Editing a minibinder against a Porphyromonas DUF4248 domain-containing protein

The surface this binder covers on its target, a DUF4248 domain-containing protein from Porphyromonas, is made of helices and a neighboring loop, and it is rich in arginine and lysine. The binder, a 94-residue minibinder, lays its first two helices across it.

The target sequence is: MTQNQNTIQRQKAKYAVMTVKEVAVCYYPTYSPRYASQKFRRDIEEYPELKKALEAHGWQMNKRSFFPAHLDLLKQYLGAWDV

The starting binder is: NQEEIEQFEEELDQLDEILDDLPQEIQSEEIDRIINDILQADNLEMELREASGEEARRIIRRIRRVIRRIRRRLRRLILEQGSEELRRRHLPNL

All structures here are computed rather than measured, as is every verdict on whether an edit helps, hurts or leaves binding alone. Each mutant is made from the best design so far, which I call the parent, and compared with it.

At the start, the binder's first helix forms salt bridges from Glu9 and Asp13 to target Arg34, and from Asp16 and Asp20 to target Lys21. On its second helix, Asp42 and Glu45 also pair with Arg34, while Ile35, Asn36 and Leu39 rest against the target loop running from Met61 to Arg64.

D13A+D16N+I35L is far less likely to bind, by the model. No reliable placement emerges, so the new contacts are unknown. The first two edits remove charges that pair with target Arg34 and Lys21, a plausible cost, but the reshaped side chain beside target Asn62 and Arg64 could contribute too.

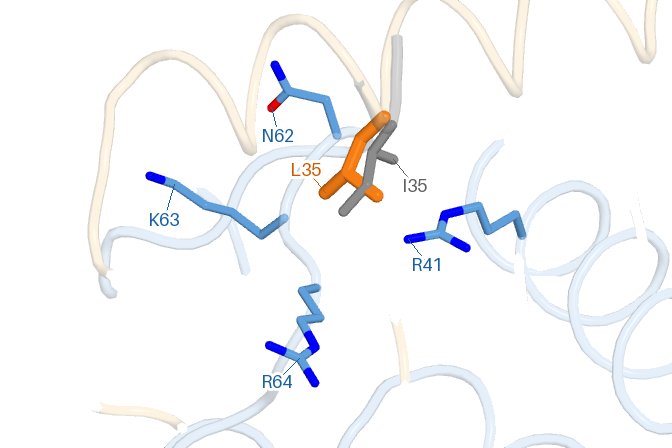
I35L is laid onto the parent's pose near target Asn62 and Arg64, with the old side chain gray, the new one orange and target residues blue. Only one of the repeated predictions is pictured each time, with dashes for its possible hydrogen bonds; the discussion ignores those that don't recur across predictions.

With L19M+D20E+L22Q, predicted affinity is lower. Binder positions 19 and 22, around the end of the first helix, keep their backbone hydrogen bonds to target Arg64, and Met19 adds packing there. The longer Glu20, however, loses the salt bridge to target Lys21, and binder Glu9 loses its own to Arg34. Keeping a charge does not guarantee keeping its partner.

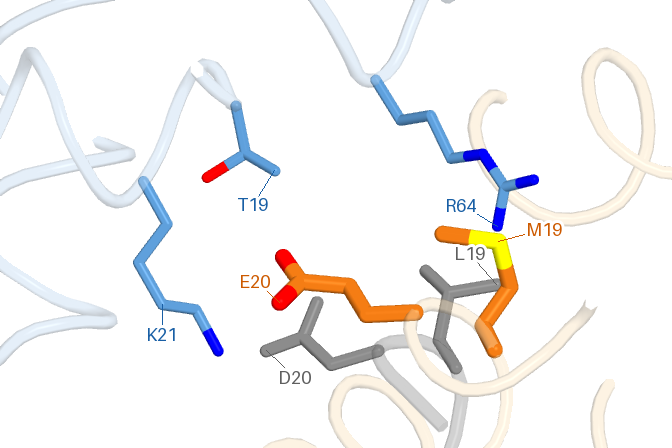
D20E and L19M are shown with target Thr19, Lys21 and Arg64.

L19Q+D42H is predicted to be severely damaging, and its docking is uncertain. In the parent, Asp42 forms a salt bridge with target Arg34 and a hydrogen bond with target Gln38. A bulkier, mostly neutral histidine is probably a poor substitute, though its effect cannot be separated from that of L19Q.

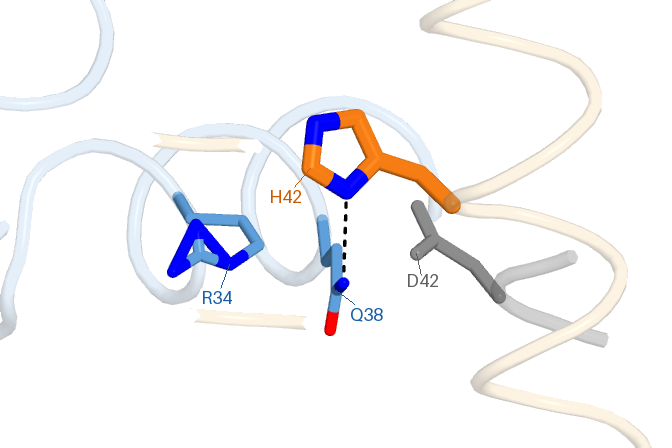
D42H is shown beside target Arg34 and Gln38.

D16Y+L19Y+L22Q is expected to reduce affinity sharply. There is no trustworthy complex to inspect. My inference is that losing the acid that pairs with target Lys21, while adding large rings to the contact face of the first helix, spoils both charge and shape matching.

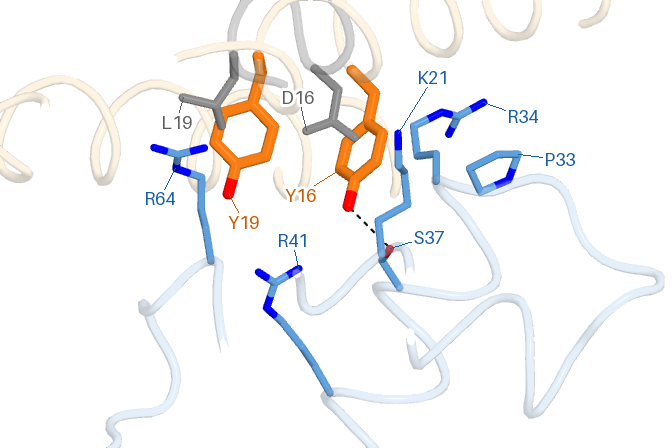
D16Y and L19Y appear among target residues including Lys21, Arg34 and Arg64.

M46Q is predicted to destabilize the complex. Met46, on the binder's second helix, only grazes target Arg42, and glutamine makes no lasting contact. Elsewhere, binder Leu39 comes off target Met61, while binder Gln24 gains a hydrogen bond to target Ser65. The local contacts do little to explain the result.

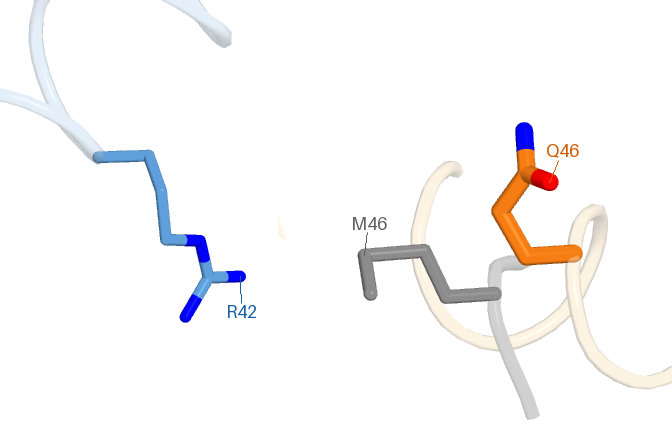
M46Q is shown with target Arg42.

D21Q leaves predicted affinity about where it is, and the parent stays. Neither aspartate nor glutamine at this first-helix position holds a contact with the target, which suggests that a negative charge matters little without a partner.

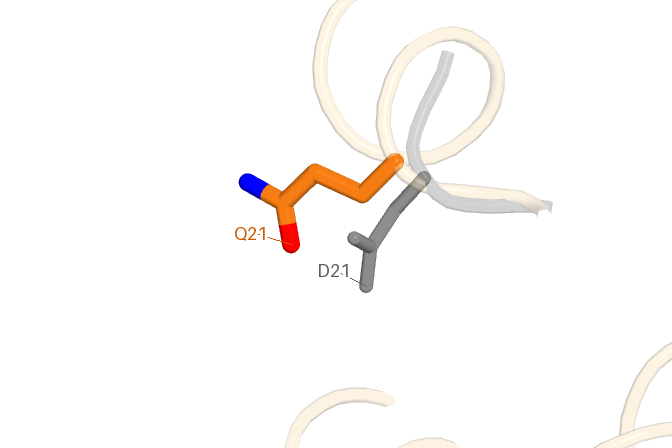
D21Q is shown with no target residue close enough to draw.

L12N+L19I+N36S is predicted to be tolerated, but is not carried forward. Binder Asn12 still lies against target Arg34, Ile19 keeps the backbone bond to target Arg64, and Ser36 trades packing for a hydrogen bond with target Asn62. Binder Glu9 and Asp13 lose their bridges to Arg34, so either those are dispensable in this pose or something compensates.

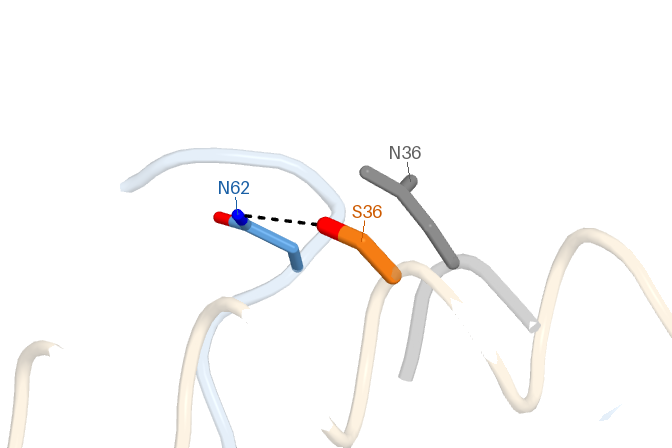
N36S is shown next to target Asn62.

M46S is about as likely to bind as the parent, by the model, and is not kept. Serine gives up the faint touch on target Arg42, and binder Glu9 loses its bridge to target Arg34. Since serine passes where glutamine does not, polarity alone cannot explain M46Q.

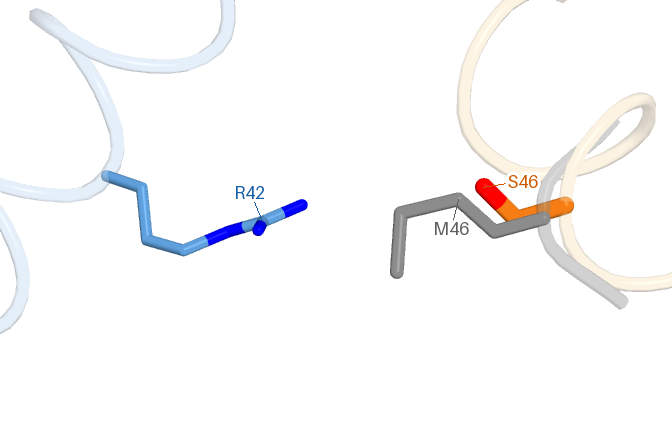
M46S appears with target Arg42.

I35N is expected to enhance affinity, and this mutant becomes the parent. Isoleucine on the second helix lies against target Asn62 and Arg64; asparagine keeps the Asn62 contact, and the binder settles into a different pose. Binder Asp13 gains a salt bridge to target Lys21, Leu12 gains a backbone hydrogen bond to target Arg34, and Glu9 switches from bridging Arg34 to leaning on it. Binder Leu19 loses its backbone bond to Arg64, and Asp16 its packing against Arg34. An amide may suit this polar loop better than a branched hydrocarbon, though the benefit could come largely from the repositioning.

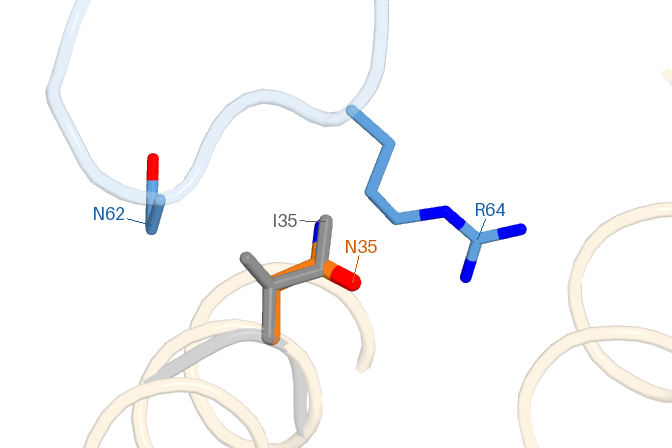
I35N is shown with target Asn62 and Arg64, the old binder laid onto the new pose.

For I31M+N35S, predicted affinity is much lower. Binder position 31 makes no persistent contact before or after. Ser35 hydrogen-bonds to the backbone of target Asn62, which looks attractive, but binder Leu12 and Asp13 lose their bonds to target Arg34, and Leu39 moves from target Met61 to Arg41. Those losses may outweigh the gains, which include a bridge from binder Glu45 to Arg34.

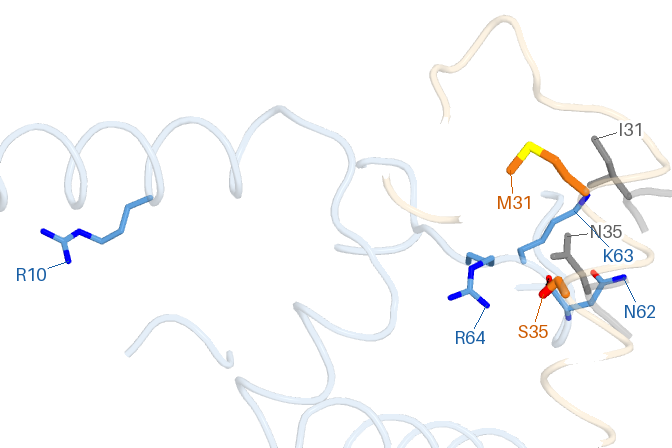
N35S and I31M are shown with target Arg10, Asn62, Lys63 and Arg64.

D32S+L39A is predicted to destabilize the complex greatly. Binder position 32 is marginal either way, whereas Leu39 sits against target Met61 and Asn62, and alanine only brushes target Gln38. The pose moves and the first helix's salt bridges reshuffle. Lost hydrophobic bulk is the likelier cause, although it is not isolated here.

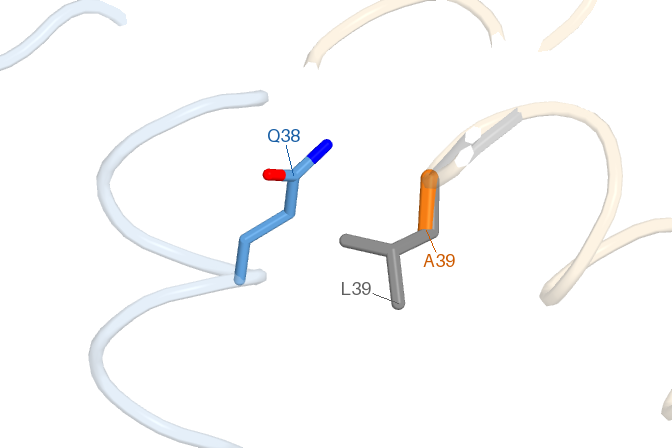
L39A is shown near target Gln38, the old binder laid onto the new pose.

L19V+E45Q is predicted to be advantageous, and both edits join I35N in the parent. Binder Val19 rests against target Arg64 as leucine does, and Gln45 preserves the hydrogen bond to target Gln38, a job that needs no charge. The unchanged contacts do not explain the gain.

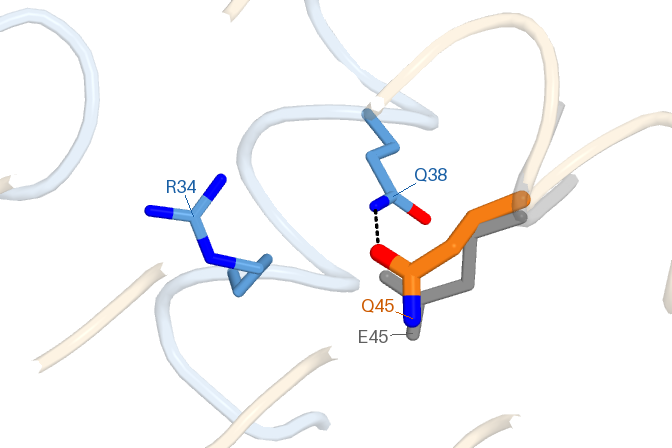
E45Q is shown beside target Arg34 and Gln38.

L39M makes binding less likely, by the model. Methionine touches the same target residues as leucine, Met61 and Asn62, so the contacts offer no explanation. Perhaps branched leucine fills the space more snugly, or the more flexible methionine costs more to hold still.

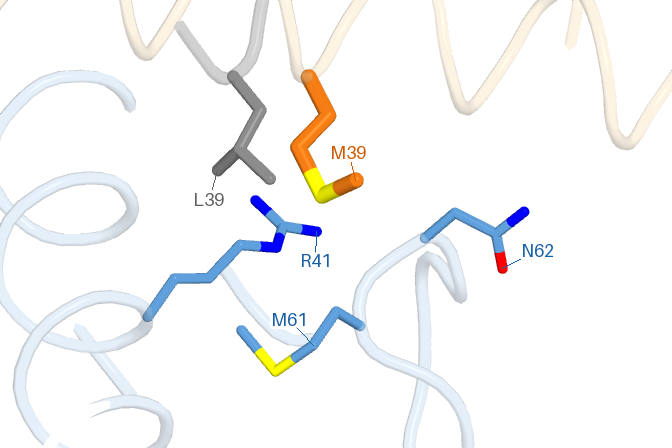
L39M appears with target Arg41, Met61 and Asn62.

N35I+L39Y+M46V is expected to reduce affinity heavily, and the binder cannot be placed with confidence. This mutant reverses the favorable I35N, puts a large ring where leucine meets the target loop, and shortens binder Met46, which now lies against target Tyr35 and Gln38. Any of these could contribute.

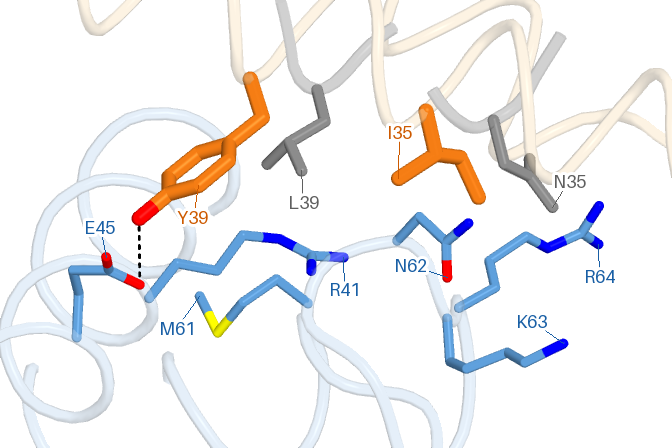
L39Y and N35I are shown with target residues including Arg41, Met61, Asn62 and Arg64.

L12W+D13L+D42K is predicted to be very damaging, with no dependable pose. All three parent residues engage target Arg34, and Asp13 also pairs with target Lys21. Adding bulk, removing one acid and turning another positive probably leaves that arginine crowded and repelled.

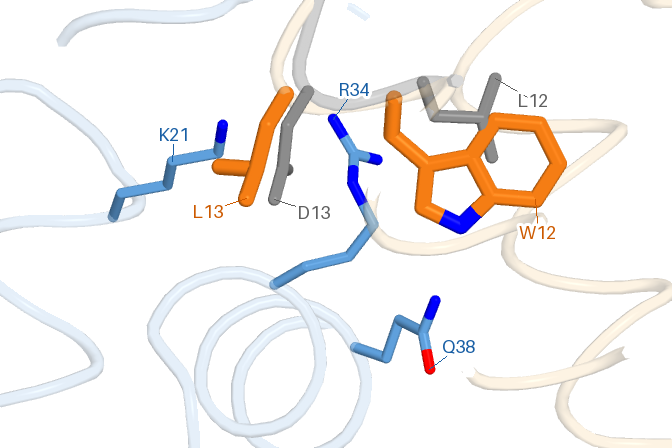
D13L and L12W are laid onto the parent's pose by target Lys21, Arg34 and Gln38.

With D42N+R49Q+E50Q, predicted affinity falls a long way. Binder Asn42 offers target Arg34 a hydrogen bond in place of a salt bridge, Gln49 loses the arginine's packing against target Tyr35, and Gln50 loses a glancing contact with target Arg42. The pose shifts, and binder Asp20 replaces Asp13 as the partner of target Lys21. This fits a need for charge at position 42, but the Tyr35 contact may matter as well.

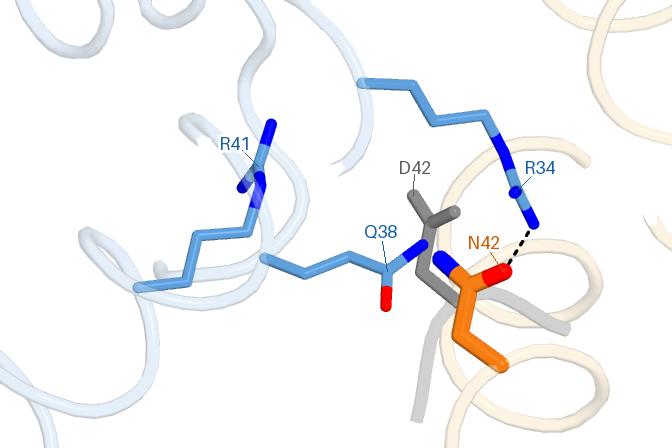
D42N is shown with target Arg34, Gln38 and Arg41.

Q45D+M46L+G82N is predicted to stabilize the complex, and all three edits are kept. Binder Asp45 retains the hydrogen bond to target Gln38. Leu46 keeps methionine's packing against target Tyr35 and Gln38 and extends it to Arg42, while position 82, in a binder loop, stays out of contact. Leucine nestling against the ring and the aliphatic parts of those side chains is a reasonable explanation, but no single edit can be credited.

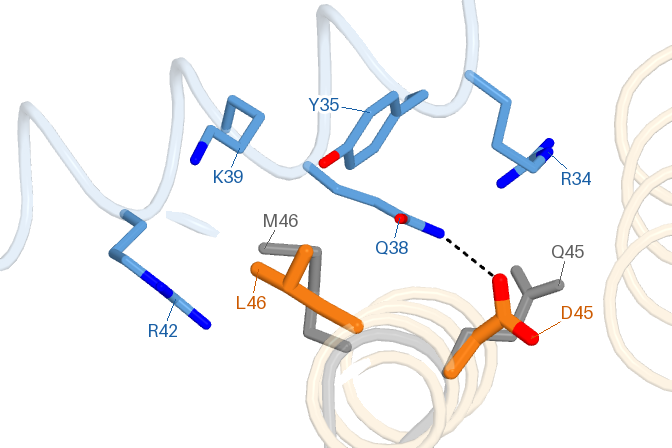
M46L and Q45D appear with target residues including Tyr35, Gln38 and Arg42.

D13H+D32Y+N36K is much less likely to bind, by the model, and its placement is too uncertain to read new contacts from. In the parent, Asp13 forms salt bridges with target Lys21 and Arg34, while Asp32 and Asn36 on the second helix each hydrogen-bond to target Asn62. Removing two acids and adding a lysine probably suits this basic surface poorly, and the larger side chains may disturb the bonds to Asn62, but the three effects cannot be separated.

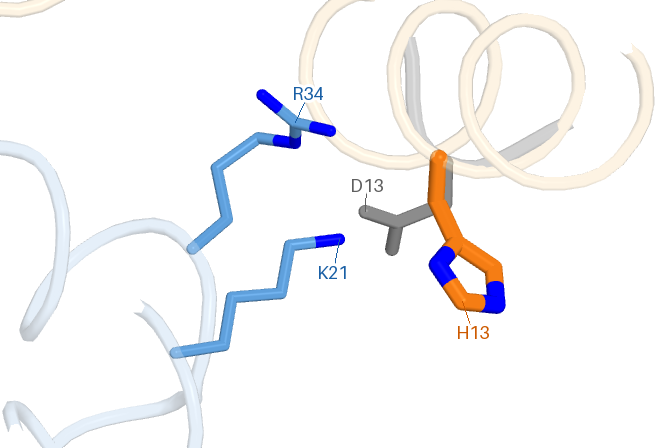
D13H is laid onto the parent's pose beside target Lys21 and Arg34.

The best design overall is therefore the Q45D+M46L+G82N mutant. It carries L19V+I35N+E45D+M46L+G82N relative to the start, its predicted affinity is far higher, and its interface is modelled with confidence.

Its sequence is: NQEEIEQFEEELDQLDEIVDDLPQEIQSEEIDRINNDILQADNLDLELREASGEEARRIIRRIRRVIRRIRRRLRRLILEQNSEELRRRHLPNL

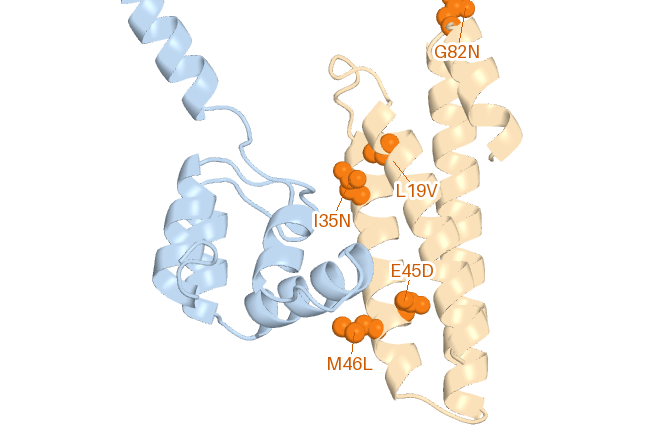
The whole final complex has the target in pale blue, the binder in pale orange and the side chains that differ from the start as orange spheres.

What the predictions favor against this target is, first, acids placed where its basic side chains can reach them. Binder Asp13 and Asp16 pair with target Lys21 and Arg34, Asp16 and Asp20 with target Arg64, and Asp42 holds both Arg34 and Gln38. Every mutant that replaces Asp13, Asp16 or Asp42 fares far worse, though always with other edits alongside.

Second, they favor medium-sized aliphatic side chains at the packing positions: binder Leu39 against target Met61 and Asn62, Leu46 against Tyr35, Gln38 and Arg42, and Val19 against Arg64. Binder Leu12 and Arg49 add packing against target Arg34 and Tyr35, respectively. Around target Asn62 the favored design is polar, with binder Asn35 the best-supported choice, flanked by Asp32 and Asn36. Binder position 45 appears to need a hydrogen-bonding partner for target Gln38, either acid or amide.

The predictions argue against neutralizing or reversing the acids at binder positions 13, 16 and 42, and against replacing Leu39, even with methionine. More tentatively, since the evidence comes from combined edits, they also argue against large aromatic rings at binder positions 12, 16, 19, 32 and 39.